Substitutions in a nanobody designed against a DUF309 domain-containing protein

The site on this target, a DUF309 domain-containing protein from Nautiliaceae (possibly a single domain of it), mixes acidic, basic and hydrophobic side chains on a largely helical surface. A binder must cover the nonpolar patches without burying unpaired charges. All structures and binding outcomes described here were computed, and none was measured.

Target sequence: MNEFEKYKQYIINGQYFEAHEVLEEVWQELRKTDDEIQWAYKGLINAAVAMELKKRKRKEEVYKMVWGNFEKYRKFYELSEEIKKTAEFAEKYKPF

Starting nanobody (VHH) sequence: EVQLVESGGGLVQAGGSLRLSCVASGIDDGFDSQAWYRQPPGNERDWVATITPRRIYYADSVKGRFTVSRDNAKNTLYLQMNSLEPEDTATYYCWDLFEQIWGQGTLVTVSS

Predicted complex (target, then binder):
Amino acid sequence: MNEFEKYKQYIINGQYFEAHEVLEEVWQELRKTDDEIQWAYKGLINAAVAMELKKRKRKEEVYKMVWGNFEKYRKFYELSEEIKKTAEFAEKYKPF
Amino acid sequence: EVQLVESGGGLVQAGGSLRLSCVASGIDDGFDSQAWYRQPPGNERDWVATITPRRIYYADSVKGRFTVSRDNAKNTLYLQMNSLEPEDTATYYCWDLFEQIWGQGTLVTVSS
Repeated sequence: MNEFEKYKQYIINGQYFEAHEVLEEVWQELRKTDDEIQWAYKGLINAAVAMELKKRKRKEEVYKMVWGNFEKYRKFYELSEEIKKTAEFAEKYKPF
Repeated sequence: EVQLVESGGGLVQAGGSLRLSCVASGIDDGFDSQAWYRQPPGNERDWVATITPRRIYYADSVKGRFTVSRDNAKNTLYLQMNSLEPEDTATYYCWDLFEQIWGQGTLVTVSS
């Protein structure tokens, strides 16, 4: 099961912290490179973080701002069909 | 409300050491991912290091010289900086991945 399948499964289970972790590990290495796919990972991480912040009962303004960072990277979700589908999945869990 | 406050910056000679602290308040469940960044005068903010529950990551420019640690009982993130060089001169910021907030920063000046 690749990292995007794990991410989606964790989100289905309400395990948003774990969803962010699985992509975070890949992103920390990608950020050392010039590969623009790193921004797609960062966006998906931010979606999971926004979901987790709502679960932790943070103020709506906080997780709305973090979700805005998911939306900021929207053009990078077109870099692969798998990432595009993963972003569409995450959109269904928008925490507001 | 979550807040981050950095401290420990100052003037130090090249080759010297300095320890920075970042105290977090308003975080209840212990450990999240946090990072150190720095902004040299007239430049963009650069990533320095990240600590997650599982691993610590360092930028190549600081690896071997800087060490990140965390005291969960005090909600405090540390950056131990050794073998400082003038190029390390910057305002150092801590960053919380989940709350996506910055501290106000602490200035480190390394003189030759």

Residues are numbered sequentially along each chain, without an antibody numbering scheme. Each candidate was compared with the parent sequence, the best design up to that point, which changed only where stated.

1. The Y57->E + L97->Y variant was predicted to bind more weakly than the parent sequence. In the binder, Y57 (CDR2) had rested against target Q28, and L97 (CDR3) had grazed target H20, E24 and V49. The candidate could not be placed reliably, but a new carboxylate near this acidic helix may have been unfavorable.

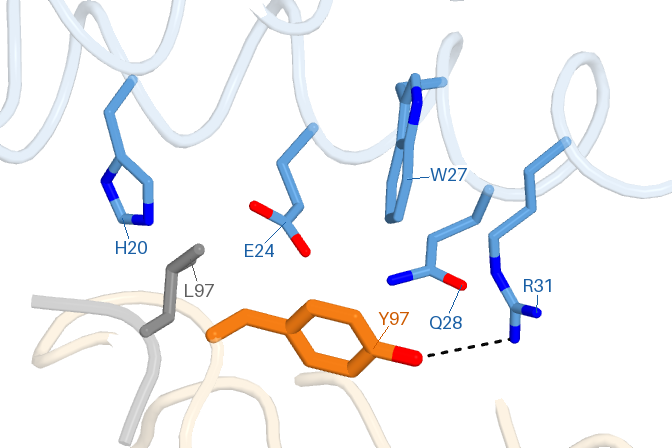
L97->Y near target H20, E24 and W27, with the old side chain in gray, the new one in orange and target residues in blue. These views use one predicted model apiece and draw its polar contacts as dashes; the text follows the consensus of the predictions, so the two can differ.

2. With T50->A + Y57->D + F98->T, the binder was expected to bind far worse. Binder T50 (CDR2) and Y57 had contacted target Q28, while F98 (CDR3) had nestled among target F17, H20, V49, E52 and R56. No dependable binding geometry emerged; three smaller side chains probably left too little surface buried.

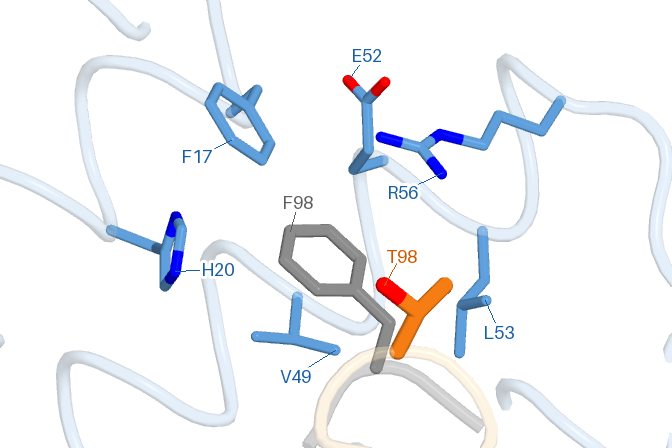
F98->T near target F17, H20 and V49, with the variant laid onto the earlier design's pose.

3. The predicted outcome of T50->H + F98->L for target engagement was a large loss. The candidate's position was uncertain. Leucine kept binder position 98 hydrophobic but lacked a flat ring to set against target F17 and H20, although the bulkier histidine beside target Q28 could also have contributed.

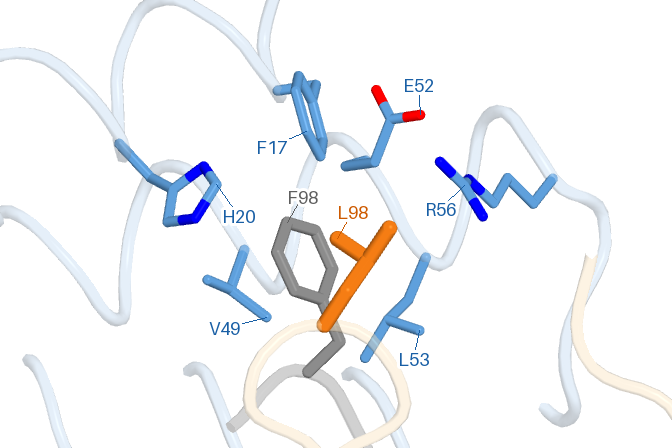
F98->L near target F17, H20 and V49.

4. The G26->D + D28->G variant was predicted to bind more strongly and became the parent sequence. Neither CDR1 position touched the target consistently, before or after. The backbone of binder I27, between them, gained a hydrogen bond to target R58, suggesting that moving the glycine let the loop adjust.

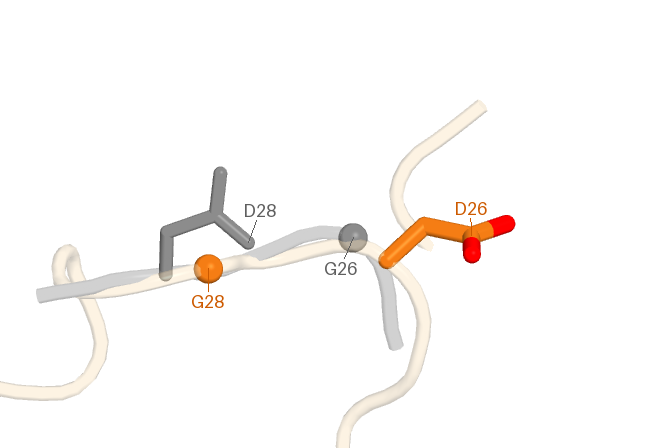
G26->D + D28->G, with no target residue close enough to be drawn.

5. With F31->Y + S33->Y + L97->R, the binder was expected to bind better, and all three substitutions were carried forward. Binder S33 (CDR1) and L97 had only brushed the target. Y33 now lay against target E24 and hydrogen-bonded to it, while R97 formed a salt bridge with E24, hydrogen-bonded to target H20 and contacted V49. Both side chains plausibly supplied the reach and donor groups that the glutamate needed. Binder Y31 made no lasting contact. Elsewhere, binder D29 paired with target R56 and R58, while the I27 hydrogen bond and two framework contacts disappeared.

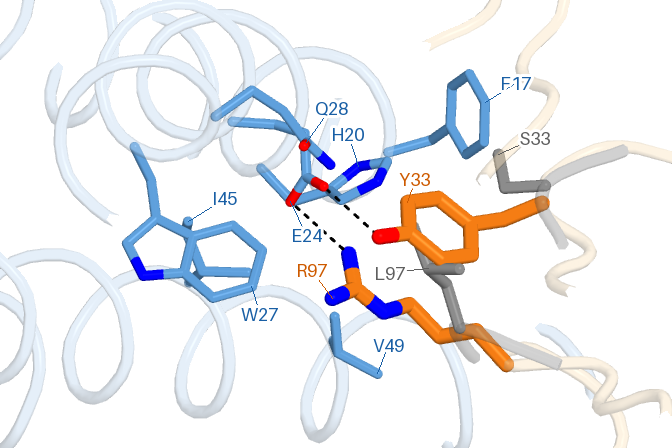
L97->R + S33->Y near target H20, E24 and V49.

6. The computed outcome of Y33->K + Y57->E + F98->I + Q100->L was a large loss of binding. The substitutions removed three aromatic contacts and replaced binder Q100 (CDR3), which had leaned on target V62 and V66. Without a trustworthy model of the complex, their effects could not be separated.

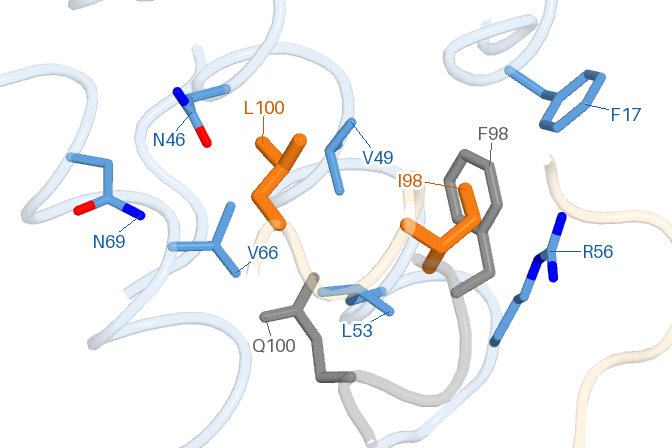
F98->I + Q100->L near target F17, V49 and V66.

7. The R97->E + E99->D variant was predicted to bind more weakly. Binder D99 (CDR3) preserved the salt bridge that E99 had made with target R58. E97 found target K42 but sat close to the like-charged target E24, and binder D29 and D32 (CDR1) each lost a salt bridge. The charge reversal was the likelier cause.

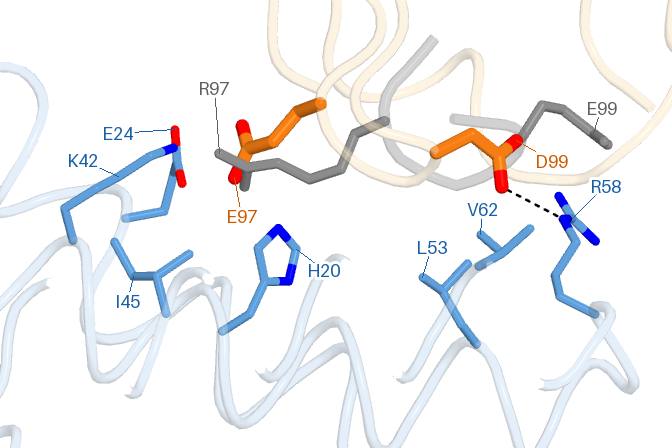
R97->E + E99->D near target E24, K42 and R58.

8. With Y33->G + T50->F + Y57->I + F98->W, the binder was expected to bind far worse and had no well-defined placement. Glycine removed the side chain that engaged target E24, and both CDR2 residues near target Q28 changed shape. Tryptophan kept binder position 98 aromatic but may have been too large there.

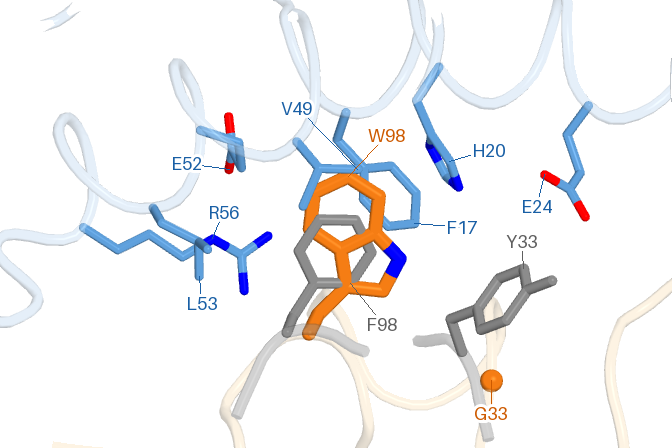
F98->W + Y33->G near target F17, H20 and E24.

9. The predicted outcome of D32->F + I56->T + R97->E was a large loss. Binder D32 had contacted target F17 and paired with target R56; F32 did neither, and binder position 56 (CDR2) stayed out of contact. E97 again faced target E24 despite pairing with K42, so repulsion probably compounded the lost salt bridges.

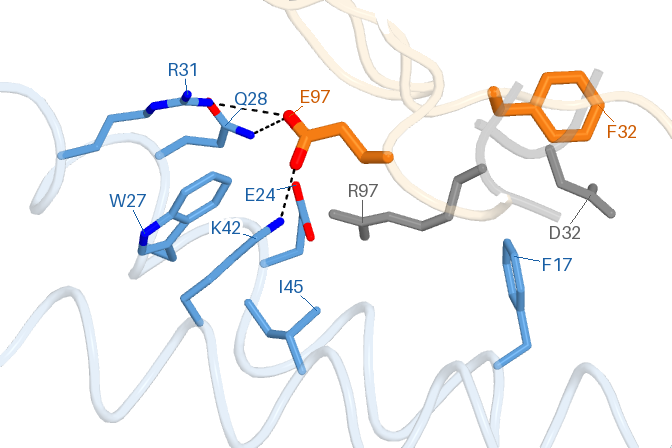
R97->E + D32->F near target F17, E24 and K42.

10. The D32->Y + R97->E variant was predicted to bind more weakly. Binder Y32 gave up the aspartate's contacts, and E97 again approached target E24. Binder Y33 exchanged its hydrogen bond to E24 for one to target E21 and met target F17 and H20, while binder R54 (CDR2) lost its salt bridge to E21. The rearrangement apparently did not make up for the missing arginine.

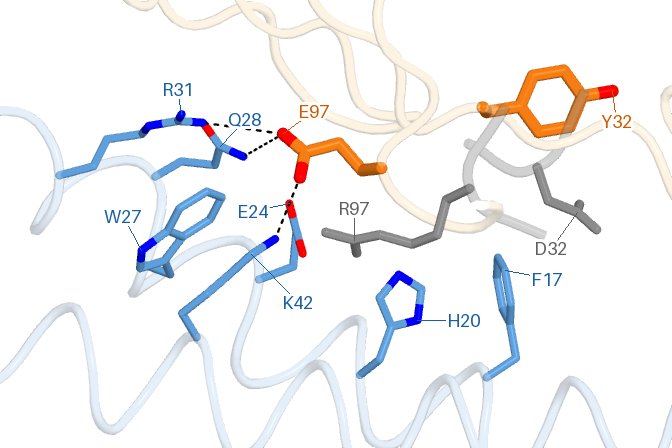
R97->E + D32->Y near target F17, H20 and E24.

11. With R54->F + F98->M, the binder was expected to bind far worse. Binder R54 had paired with target E21 and E25, which phenylalanine cannot do, and flexible methionine replaced the rigid ring at position 98. Either change could explain why no convincing complex was obtained.

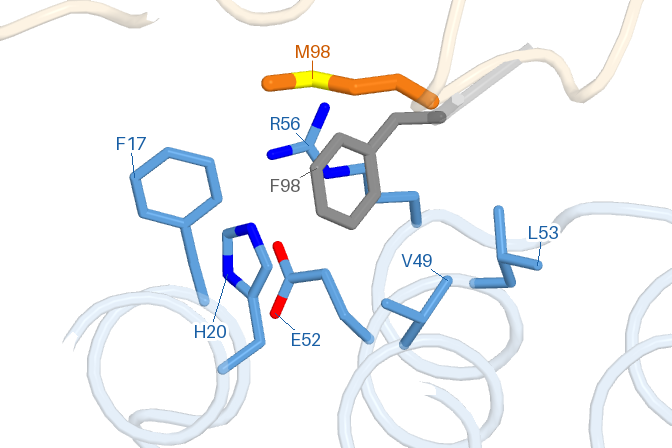
F98->M near target F17, H20 and V49, with the variant laid onto the earlier design's pose.

12. The computed outcome of G30->S + D32->F was an improvement in binding, and this candidate became the parent sequence. Binder S30 (CDR1) made no persistent contact, and F32 merely skimmed target F17, forfeiting the salt bridge to target R56. Binder D29 also lost target R58. However, binder Y31 settled against F17 and formed a backbone hydrogen bond to R56, and binder R55 (CDR2) paired with target E25. The benefit therefore seemed indirect, and showed that candidate 9 had not ruled out F32.

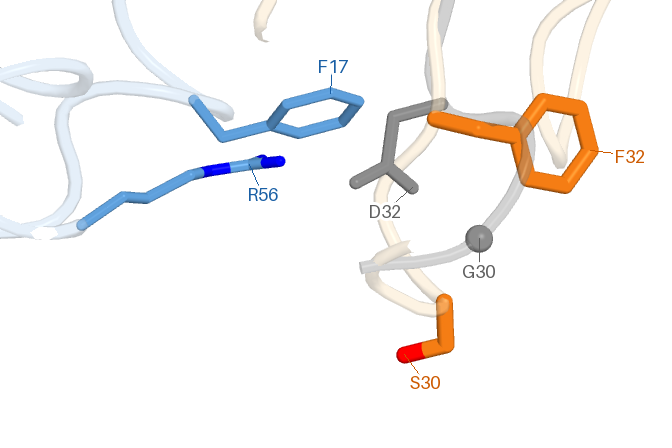
D32->F + G30->S near target F17 and R56.

13. The Y33->K + Y57->R variant was predicted to bind far more weakly, with no reliable placement. The binder's two tyrosines had covered target E24 and Q28. Positive charges might seem suited to this acidic helix, but flexible chains probably could not replace the rings' broad contact.

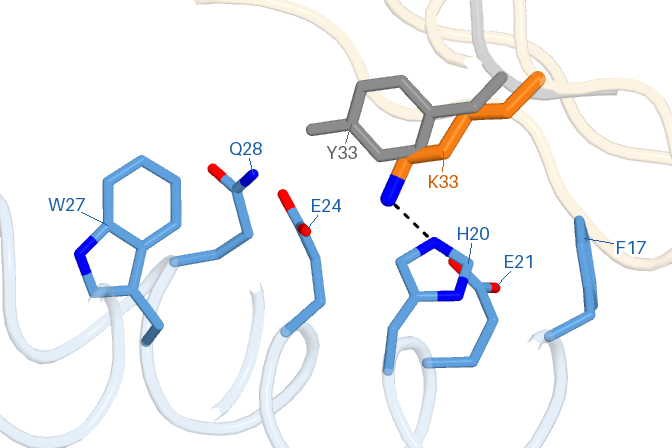
Y33->K near target H20, E21 and E24.

14. With F98->L + E99->D, the binder was expected to bind far worse, and its orientation was unresolved. Binder D99 had retained the salt bridge to target R58 in candidate 7, so suspicion fell mainly on removing the F98 ring from among target F17, H20, V49 and L53.

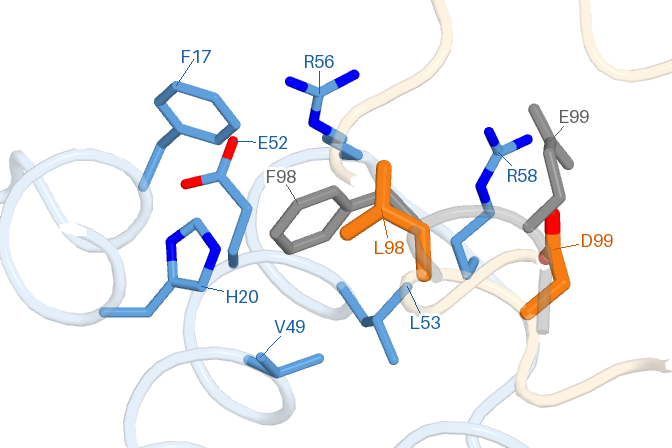
F98->L + E99->D near target F17, V49 and R58.

15. The predicted outcome of S30->D + Y31->L + Y57->W + E99->N was an improvement, and all four substitutions were carried forward. Binder W57 spread across target E24, E25 and Q28, where tyrosine had reached only Q28. Binder L31 kept both contacts of Y31, D30 made none, and N99 held target R58 by a hydrogen bond in place of a salt bridge. Binder E1 and D29 gained salt bridges to target K59 and R58, respectively, while binder R54 lost target E25. The larger ring plausibly helped, although it was not tested alone.

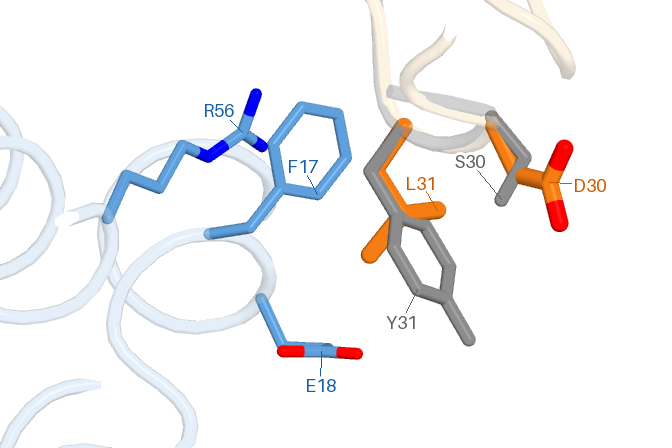
Y31->L + S30->D near target F17, E18 and R56.

16. The L31->W + F32->G + P53->I + N99->H variant was predicted to bind far more weakly. Binder H99 still hydrogen-bonded to target R58, but positions 31, 32 and 53 (CDR2) all lost touch with target F17. Binder D29 and E1 also lost target R56 and K59. A new salt bridge from binder D30 to R58 apparently could not offset the disruption of CDR1.

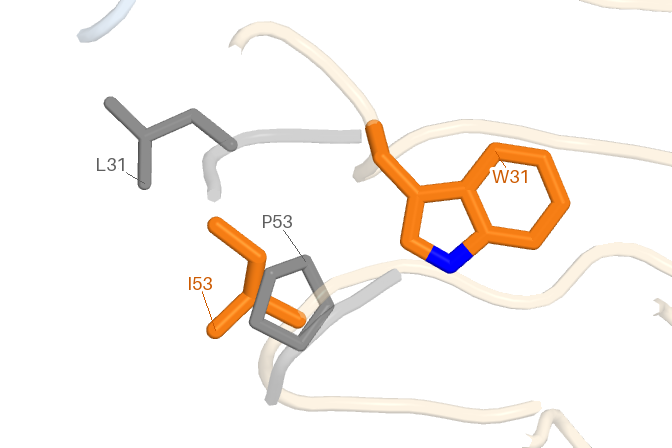
L31->W + P53->I, with the old binder laid onto the new pose and no target residue close enough to be drawn.

17. With F32->L + R97->D, the binder was expected to bind far worse. Binder L32 made fuller contact with target F17, but L31 lost both F17 and target R56. Like glutamate earlier, binder D97 paired with target K42 while lying near target E24, again suggesting repulsion.

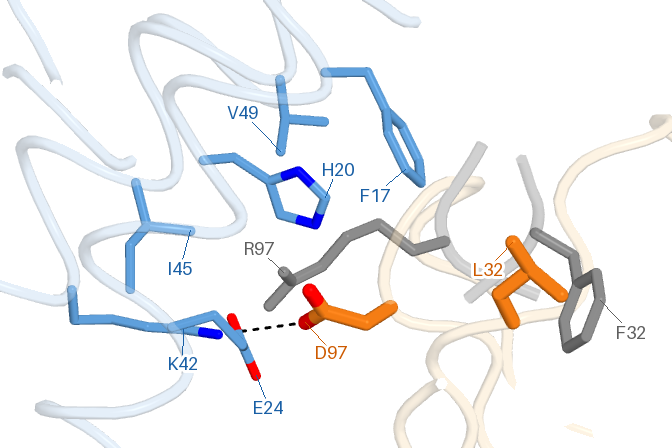
R97->D + F32->L near target F17, E24 and K42.

18. The computed outcome of Y33->L + T50->Y + R54->T + R55->K was a large loss of binding. Leucine could not reproduce the hydrogen bonds from binder Y33 to target E24 and Q28, nor threonine the salt bridge to target E21. Because the complex was poorly defined, the fit of binder Y50 near target Q28 and K55 near target E25 remained unknown.

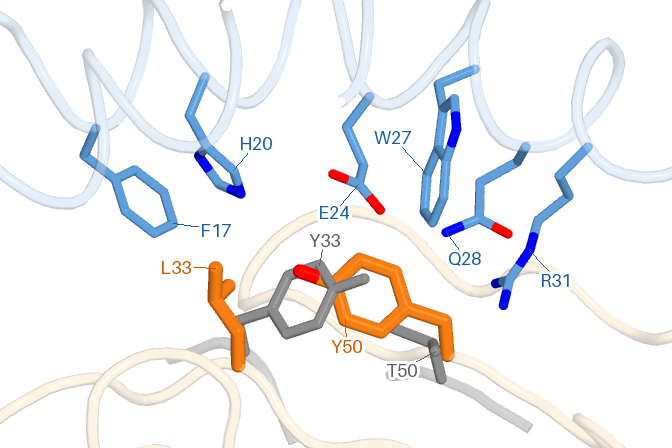
Y33->L + T50->Y near target E24, W27 and Q28.

19. The L31->T + Y33->G + P53->A variant was predicted to bind far more weakly. Binder T31 and G33 lost their predecessors' contacts with target F17, R56, E24 and Q28, and A53 only grazed target E21. Binder T50 and framework Y37 gained hydrogen bonds to target Q28 and R31, but D29 lost R56. The smaller side chains probably left CDR1 unanchored.

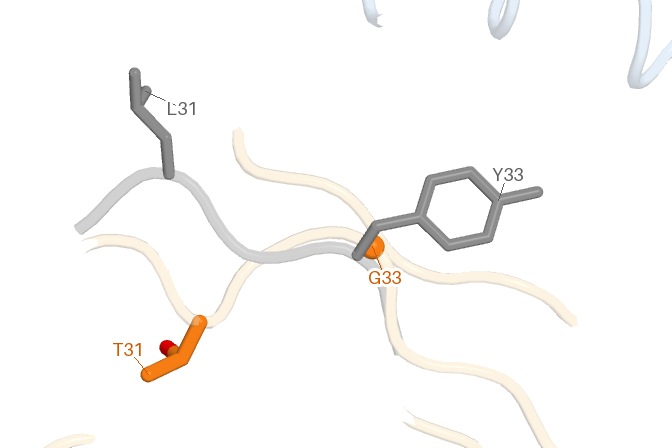
L31->T + Y33->G, with the old binder laid onto the new pose and no target residue close enough to be drawn.

Candidate 15 was the best design overall, combining the substitutions of candidates 4, 5, 12 and 15. It was predicted to bind far better than the starting nanobody, through a confidently modelled interface.

Final sequence: EVQLVESGGGLVQAGGSLRLSCVASDIGDDLFYQAWYRQPPGNERDWVATITPRRIWYADSVKGRFTVSRDNAKNTLYLQMNSLEPEDTATYYCWDRFNQIWGQGTLVTVSS

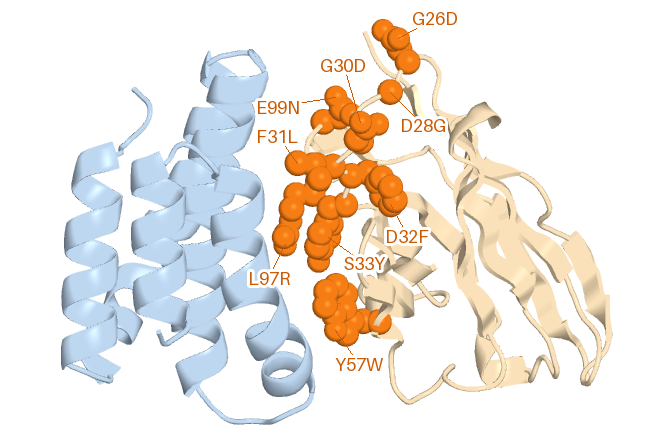
The final complex, with the target in pale blue, the binder in pale orange and side chains that differ from the start as orange spheres.

For this target, the predictions favored phenylalanine at binder position 98, among target F17, H20 and V49; every replacement fared far worse, although none was made alone. Along the acidic helix, they favored arginine at binder position 97 and tyrosine at 33 to engage target E24, arginines at 54 and 55 for target E21 and E25, and a broad aromatic residue at 57. Opposite target R56 and R58, they favored aspartate at binder position 29 and an acidic or hydrogen-bonding residue at 99, with leucine or tyrosine at 31 against target F17. They argued against an acid at binder position 97, small or non-aromatic residues at 33, and charged residues at 57, with the caveat that each was seen only alongside other substitutions.